# A nanobody against a DUF2095 protein

The target was a DUF2095 domain-containing protein from the TACK group of archaea, or possibly one domain of it.

Target sequence: MSEWARRAHHYLNVTGRLRGFRNLSEGQRYEVIREGILEFMRDNPIGEDEAEEALEWFLARRKIHEARVFAKVMGLRIGRRRV

Starting nanobody: QVQLQESGGGLVQAGGSLRLSCAASGNTFNIQFTGWYRQAPGKERELVAGISSRGRTWYADSVKGRFTISRDNAKNTVYLQMNSLKPEDTAVYYCAVVKLLSPRDYYFQDYWGQGTQVTVSS

A model of the two together, with the target as the first chain:
């Protein structure tokens, strides 16, 4: 399990980045998550070898907005796979 | 659009085993993660086990060593083998997938089955 992803999600919650999240437009949701993720990454670097596991953590926990932001920020190459 | 159908639930005595199946149909392309989640009355839905498109598996601590997730790509089916069942495993078990709908925009969408009841008696 990705400890990095768990800590990143916790950071978003405790810093209030998700306050009022359900009332935001899709674009606003993306930006609040992006700002929080980039802020967390400045003090908590992650390499490409750990990034896939972090993405999987977000997907497994149904953190779809975090998954999108993280994959885009990292420039992940997501291959086509079944099931 | 993808449809998920769970099966294999039922009533079993403590110490017994069940195998759950999650059959995916429709557009099954670009599934990135498939997971089993469970919800007992009065509790939050929790991840039980999952398998990624690369075959990496994930288990809740409460089921490690007892449950095994596996995938049959030819049948578009993911299984949860549940051994040494305990009354605490009693819940509705849900299958869910996360698809990548737009690779350029990293647009993920989850899809859920309707759930199957597992009841473990003392």
């Amino acid at each position: 399990m990705s400890e990095w992803a768990r800590r990143a999600h916790h950071y978003l919650n405790v810093t209030g980045r998700l306050r009022g999240f359900r009332n935001l437009s899709e674009g606003q949701r993306y930006e609040v998550i992006r700002e929080g993720i980039l802020e967390f990454m400045r003090d908590n670097p992650i390499g490409e070898d750990e990034a896939e596991e972090a993405l999987e953590w977000f997907l497994a926990r149904r953190k779809i907005h975090e998954a999108r932001v993280f994959a885009k920020v990292m420039g992940l190459r997501i291959g086509r796979r079944r099931v | 659009q993808v449809q998920l159908q769970e099966s294999g639930g039922g009533l079993v005595q403590a110490g017994g085993s069940l195998r759950l199946s999650c059959a995916a149909s429709g557009n099954t392309f670009n599934i990135q993660f498939t997971g089993w989640y469970r919800q007992a009355p009065g509790k939050e839905r929790e991840l039980v086990a999952g398998i990624s498109s690369r075959g990496r598996t994930w288990y809740a601590d409460s089921v490690k060593g007892r449950f095994t997730i596996s995938r049959d790509n030819a049948k578009n089916t993911v299984y949860l083998q549940m051994n040494s069942l305990k009354p605490e495993d009693t819940a509705v078990y849900y299958c869910a997938v996360v698809k990548l709908l737009s690779p350029r925009d990293y647009y993920f969408q989850d899809y859920w089955g309707q759930g199957t009841q597992v009841t473990v008696s003392s």

Residues are numbered sequentially along each chain, without an antibody numbering scheme. The structures and all reported effects on binding were computed, with nothing measured experimentally.

The nanobody sat against two target helices and the tail beyond them. Its CDR2 faced the target's acidic E52, E53 and E56, its CDR3 lay over a largely nonpolar surface including L59, I64 and I78, and its CDR1 reached the tail. Each mutant was compared with the parent sequence, the best design up to that point. Edited residues always belong to the nanobody.

## F29V, I31F, R54D and R56K

In CDR1, F29 grazed target R80 and I31 rested on V83. In CDR2, R54 and R56 formed salt bridges with target E52 and E56, respectively. The mutant was much less likely to bind, by the model, and had no reliable pose. Placing aspartate beside E52 may have contributed.

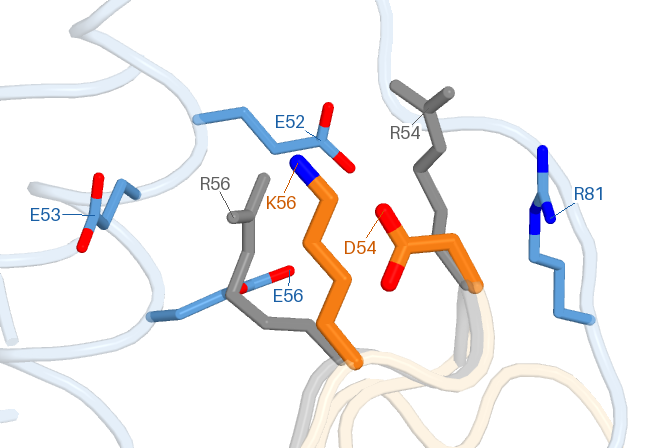
R56K and R54D overlaid on the parent's pose near target E52, E53 and E56, with old side chains gray, new ones orange and target residues blue. In every panel, a dashed line is a polar contact in that particular model; a bond that most other predictions lack is treated as absent in the text.

## F29Y, Q32P, V98I and F108G

F29, Q32 and V98 touched the target lightly, whereas F108 in CDR3 nestled among target L55, L59, I64, A67, R68 and I78. Predicted binding became far less likely, and the placement was uncertain. Removing the ring probably left that hydrophobic surface unfilled, though proline could also have distorted CDR1.

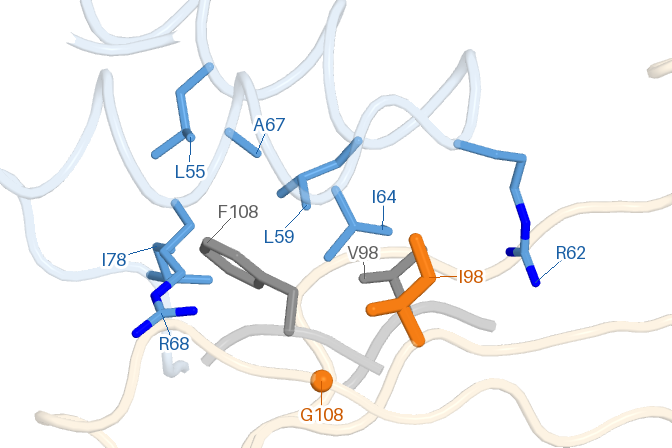
F108G and V98I near target L55, L59, I64 and I78.

## F29Y and N30Y

F29 brushed target R80, while N30 leaned on it and shared a backbone hydrogen bond with R81. The model found this mutant about as likely to bind as the parent sequence, which was kept. Y29 still brushed R80, and Y30 lay against G79 and R80 without the hydrogen bond. This edge apparently had room for larger rings.

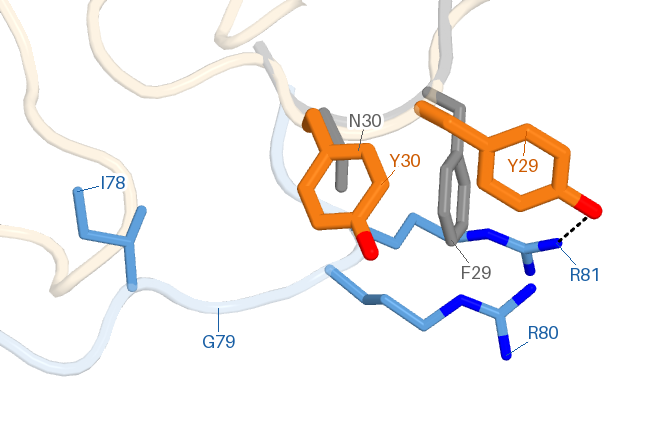
N30Y and F29Y beside target G79, R80 and R81.

## I31V, Q32G, R56Y and F108L

I31 met target V83, Q32 skimmed L59 and the tail, R56 paired with E56, and F108 covered the nonpolar patch. By the model, the mutant was far less likely to bind. No dependable pose emerged, perhaps because a positive charge and an aromatic ring were lost together.

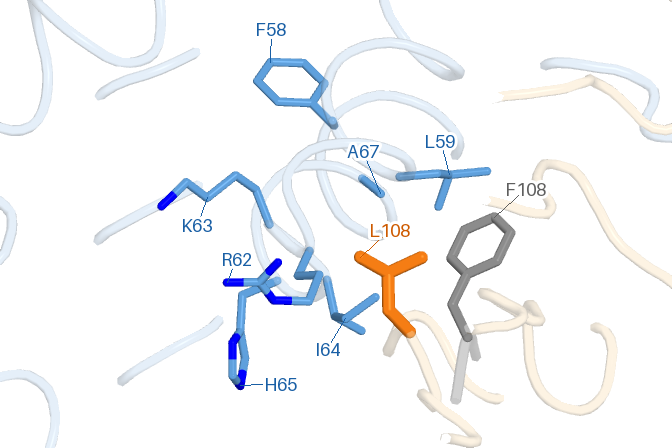
F108L overlaid on the parent's pose near target L59, I64 and A67.

## R54E and D105I

R54 bridged to target E52 but lay near the like-charged R81, and D105 in CDR3 made a backbone hydrogen bond to R68. The pair of edits made binding less likely in the model. I105 kept the hydrogen bond, while E54 paired with target R82 instead of E52. The new pairing may have been a poor substitute, although D105I could share the cost.

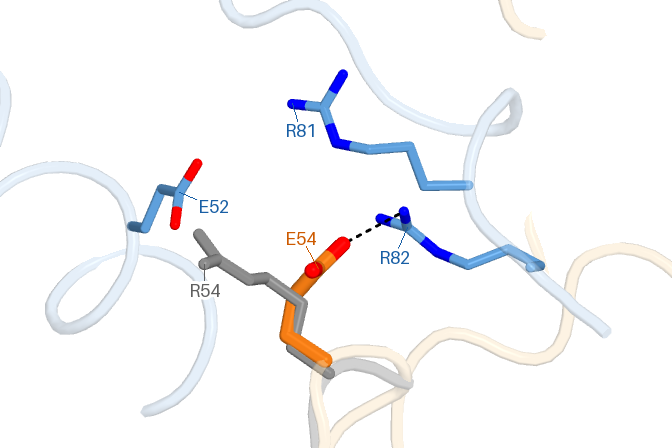
R54E with target E52, R81 and R82.

## F33W and Y107R

F33 in CDR1 rested on target A60, and Y107 in CDR3 had no lasting contact. This mutant was more likely to bind, by the model, and became the parent sequence. W33 covered target L59 as well as A60, and R107 formed a salt bridge with E26, despite lying near R68. Either the broader ring or the new charge could have helped.

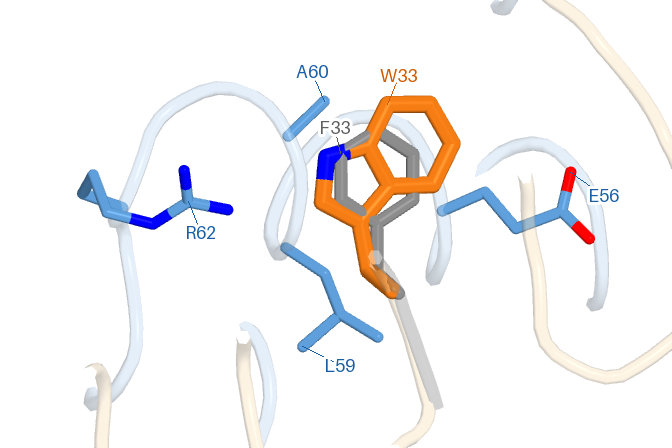
F33W near target L59 and A60.

## F29M, I31V, L100H and Y106V

F29 now lay against target R80, I31 grazed the tail, and L100 in CDR3 touched I78. Y106 spanned target R68, A71, K72 and I78 and hydrogen-bonded to the backbone of L76. The modelled likelihood of binding fell sharply, leaving the pose unresolved. Valine has neither tyrosine's reach nor its hydroxyl, which may explain part of the loss.

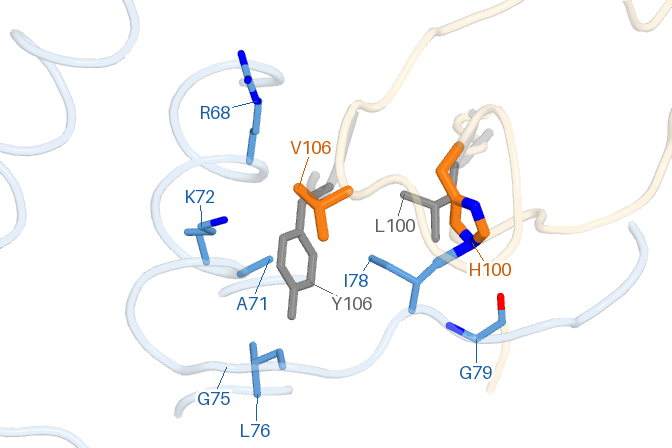
Y106V and L100H near target R68, K72, L76 and I78.

## Q32L, W33F, T57L and D110E

Q32 touched target I78, W33 covered L59 and A60, T57 in CDR2 made no persistent contact, and D110 in CDR3 only just reached R62. The model judged the mutant more likely to bind, and it became the parent sequence, retaining R107 but restoring F33.

L32 settled against target L59, F33 kept A60, and L57 remained out of contact. E110 lay along target R62 and I64 and formed a salt bridge with R62. Glutamate's extra methylene and leucine's nonpolar surface plausibly improved the fit, though neither was tested alone.

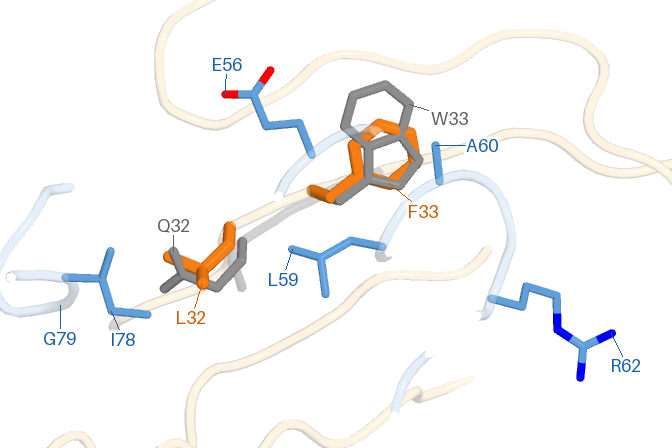
W33F and Q32L near target L59, A60 and I78.

## Y106T and E110N

Y106 lay between target R68, K72, L76 and I78, and E110 paired with R62. Binding was much less likely for this mutant, by the model, which could not place it reliably. The shorter replacements probably gave up both the aromatic contact and the salt bridge.

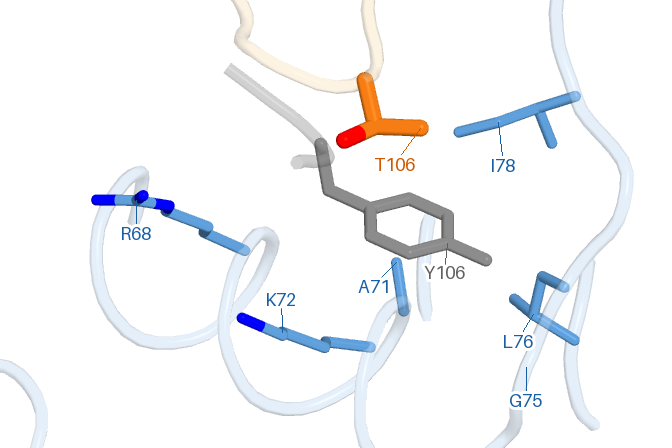
Y106T overlaid on the parent's pose near target R68, K72, L76 and I78.

## F29G, N30F, S53K and L100F

F29 no longer held a contact, N30 touched target G79, and L100 touched I78. S53 in CDR2 lay against target R82, with a backbone hydrogen bond. The mutant was predicted to be less likely to bind. F30 and F100 kept the same partners, but K53 lost R82, possibly through charge repulsion, and nanobody V98 lost its contact with target L59.

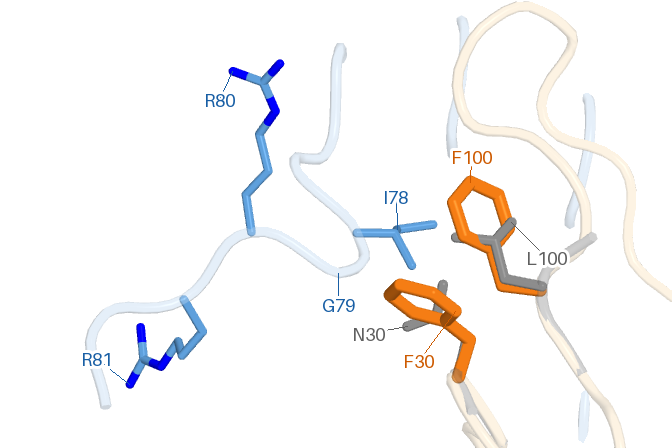
N30F and L100F near target I78 and G79.

## F33S and R107P

F33 sat on target A60, while R107 by now merely skimmed R68. In the model, these edits left the nanobody far less likely to bind, with no trustworthy pose. Serine may have uncovered A60, and proline may have bent CDR3 between Y106 and F108.

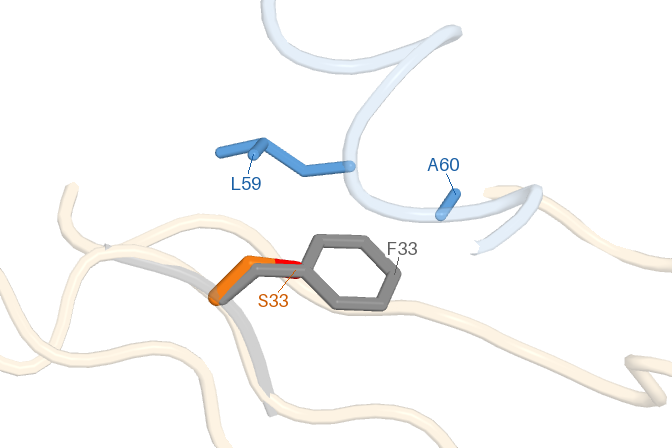
F33S overlaid on the parent's pose near target L59 and A60.

## F33Y and R107F

The same contacts, F33 with target A60 and R107 lightly with R68, were changed to different side chains. The model rated the mutant less likely to bind. Y33 still met A60, while F107 had no regular partner. Nanobody D105 lost its salt bridge to target R68, and R56 traded its E53 bridge for one with E52. The cost may have been indirect, as the edited residues' own contacts explained little.

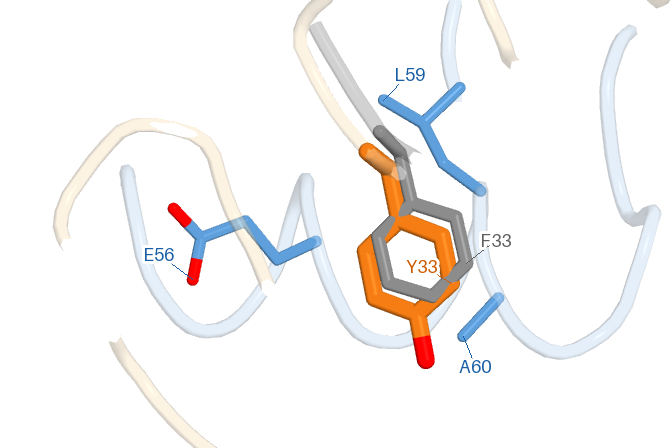
F33Y near target E56, L59 and A60.

## N30G, R56K, Y106R and E110H

N30 met target G79, R56 bridged E53 and E56, Y106 lay beside R68 and K72, and E110 paired with R62. Computed binding became much less likely, and no clear pose was found. Arginine at 106 would have faced positive neighbors, and histidine at 110 could not supply a negative charge.

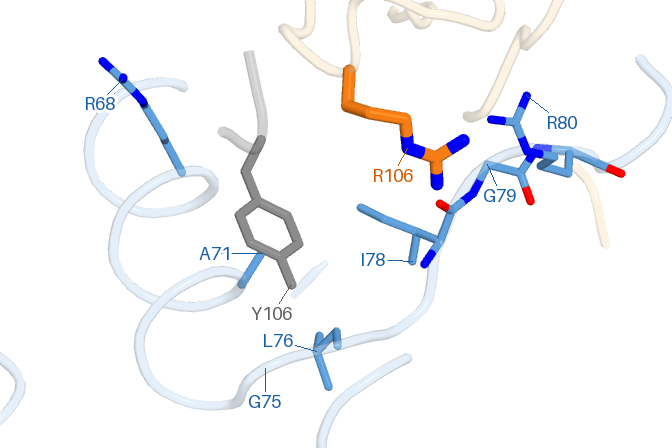
Y106R overlaid on the parent's pose near target R68, L76 and I78.

## S52K and R56S

In CDR2, S52 hydrogen-bonded to target E56, and R56 formed salt bridges with E53 and E56. This mutant was far less likely to bind, by the model. K52 touched target M1 and E56 and bridged to E53, but S56 fell out of contact. Moving the positive charge apparently could not replace the original arrangement around E56.

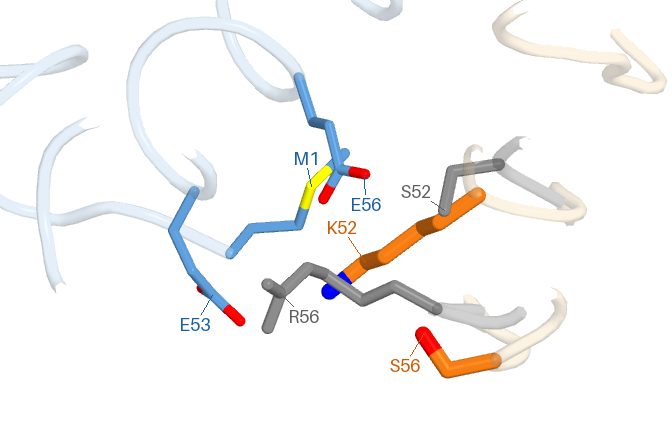
S52K and R56S with target M1, E53 and E56.

## V98G and E110L

V98 in CDR3 rested on target L59, and E110 paired with R62. The model gave the mutant a much lower chance of binding and no settled position. Leucine could not form the salt bridge, and glycine may have opened a gap or loosened the base of the loop.

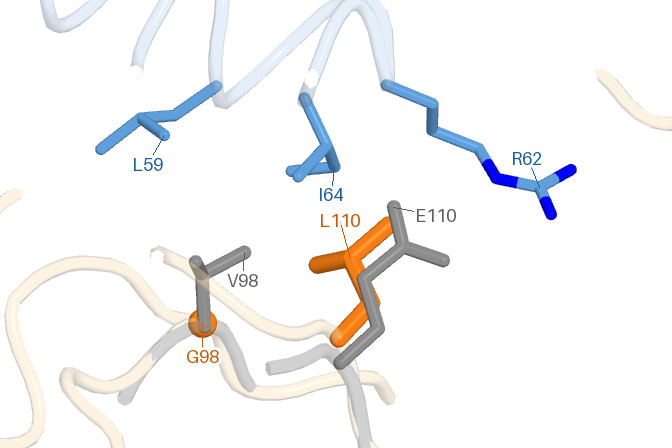
E110L and V98G overlaid on the parent's pose near target L59, R62 and I64.

## N30S, I31K, R54G and Y106M

N30 touched target G79, I31 brushed R82, R54 bridged E52, and Y106 hydrogen-bonded to L76. The mutant came out far less likely to bind in the model, its pose uncertain. Losing the tyrosine and the salt bridge were plausible causes, as was bringing lysine near the arginine-rich tail.

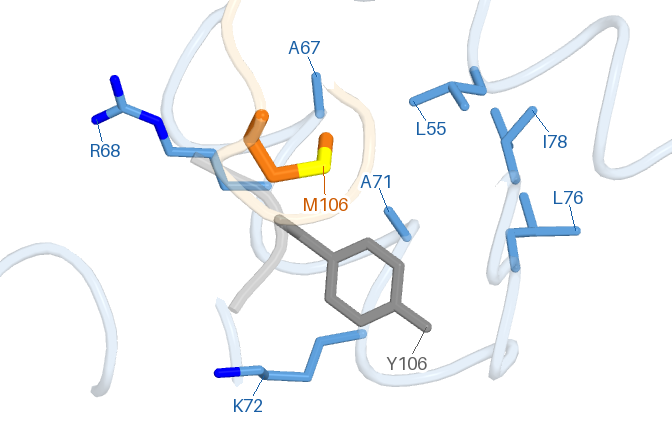
Y106M near target R68, K72, L76 and I78.

## R54F and E110L

R54 and E110 formed salt bridges with target E52 and R62, respectively. By the model, the mutant was less likely to bind. F54 and L110 still touched those partners but could not pair with their charges, the probable cost. The milder loss than with V98G and E110L suggested that V98G had contributed there.

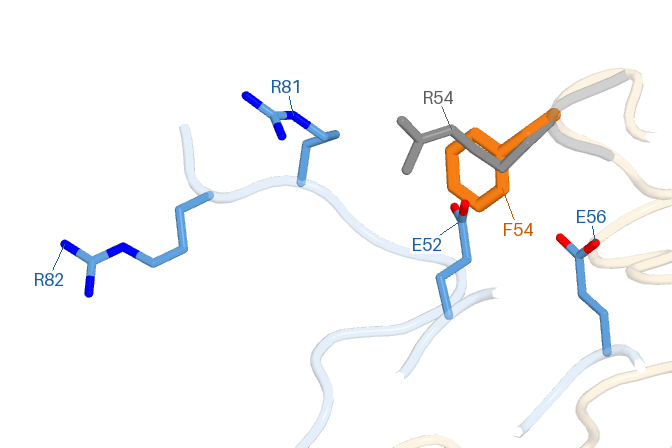
R54F near target E52, E56, R81 and R82.

## N30Q, S52K, Y106F and F108E

N30 met target G79, S52 and Y106 hydrogen-bonded to E56 and L76, respectively, and F108 covered the nonpolar patch. Predicted binding was far less likely, with no convincing pose. Burying glutamate among hydrophobic residues was probably costly, and phenylalanine at 106 lacked the hydroxyl.

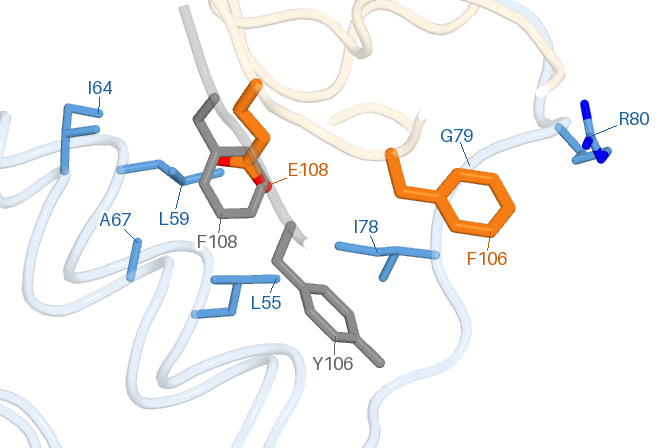
F108E and Y106F overlaid on the parent's pose near target L55, L59, I64 and I78.

## The final design

The best design carried Q32L, T57L, Y107R and D110E. By the model, it was far more likely to bind than the starting nanobody, and its interface was predicted with confidence.

Final nanobody: QVQLQESGGGLVQAGGSLRLSCAASGNTFNILFTGWYRQAPGKERELVAGISSRGRLWYADSVKGRFTISRDNAKNTVYLQMNSLKPEDTAVYYCAVVKLLSPRDYRFQEYWGQGTQVTVSS

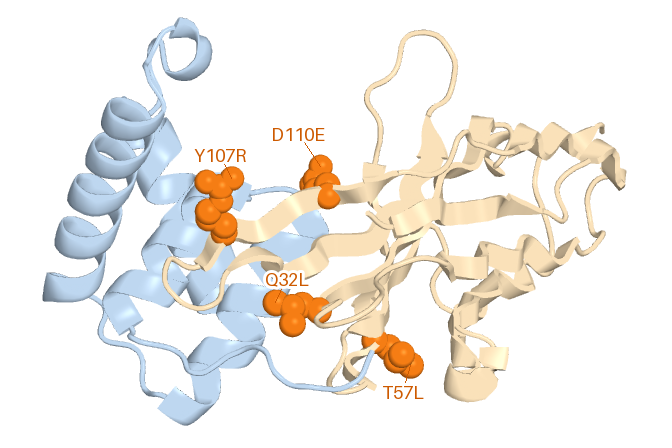
The final complex, with the target pale blue, the nanobody pale orange and side chains that differ from the start as orange spheres.

## What this target wants

Every mutant combined edits, so individual preferences remain inferences. The predictions favored aromatic residues in CDR3: F108 on the target's hydrophobic patch around L55, L59 and I64, and Y106 beside R68 and K72, hydrogen-bonded to the L76 backbone. Nonpolar L32, F33, V98 and L100 completed the cover over target L59, A60 and I78.

Around this core, the predictions favored complementary charge: R54 and R56 facing target E52, E53 and E56, a small hydrogen-bonding S52 beside them, and E110 reaching target R62. R107 accompanied a predicted gain but kept little direct contact, and nanobody positions 29 and 30 tolerated tyrosine.

The predictions argued against shrinking or charging the aromatic core, removing or reversing the salt-bridging charges, placing lysine near the target's basic tail, and introducing glycine or proline into the contacting loops.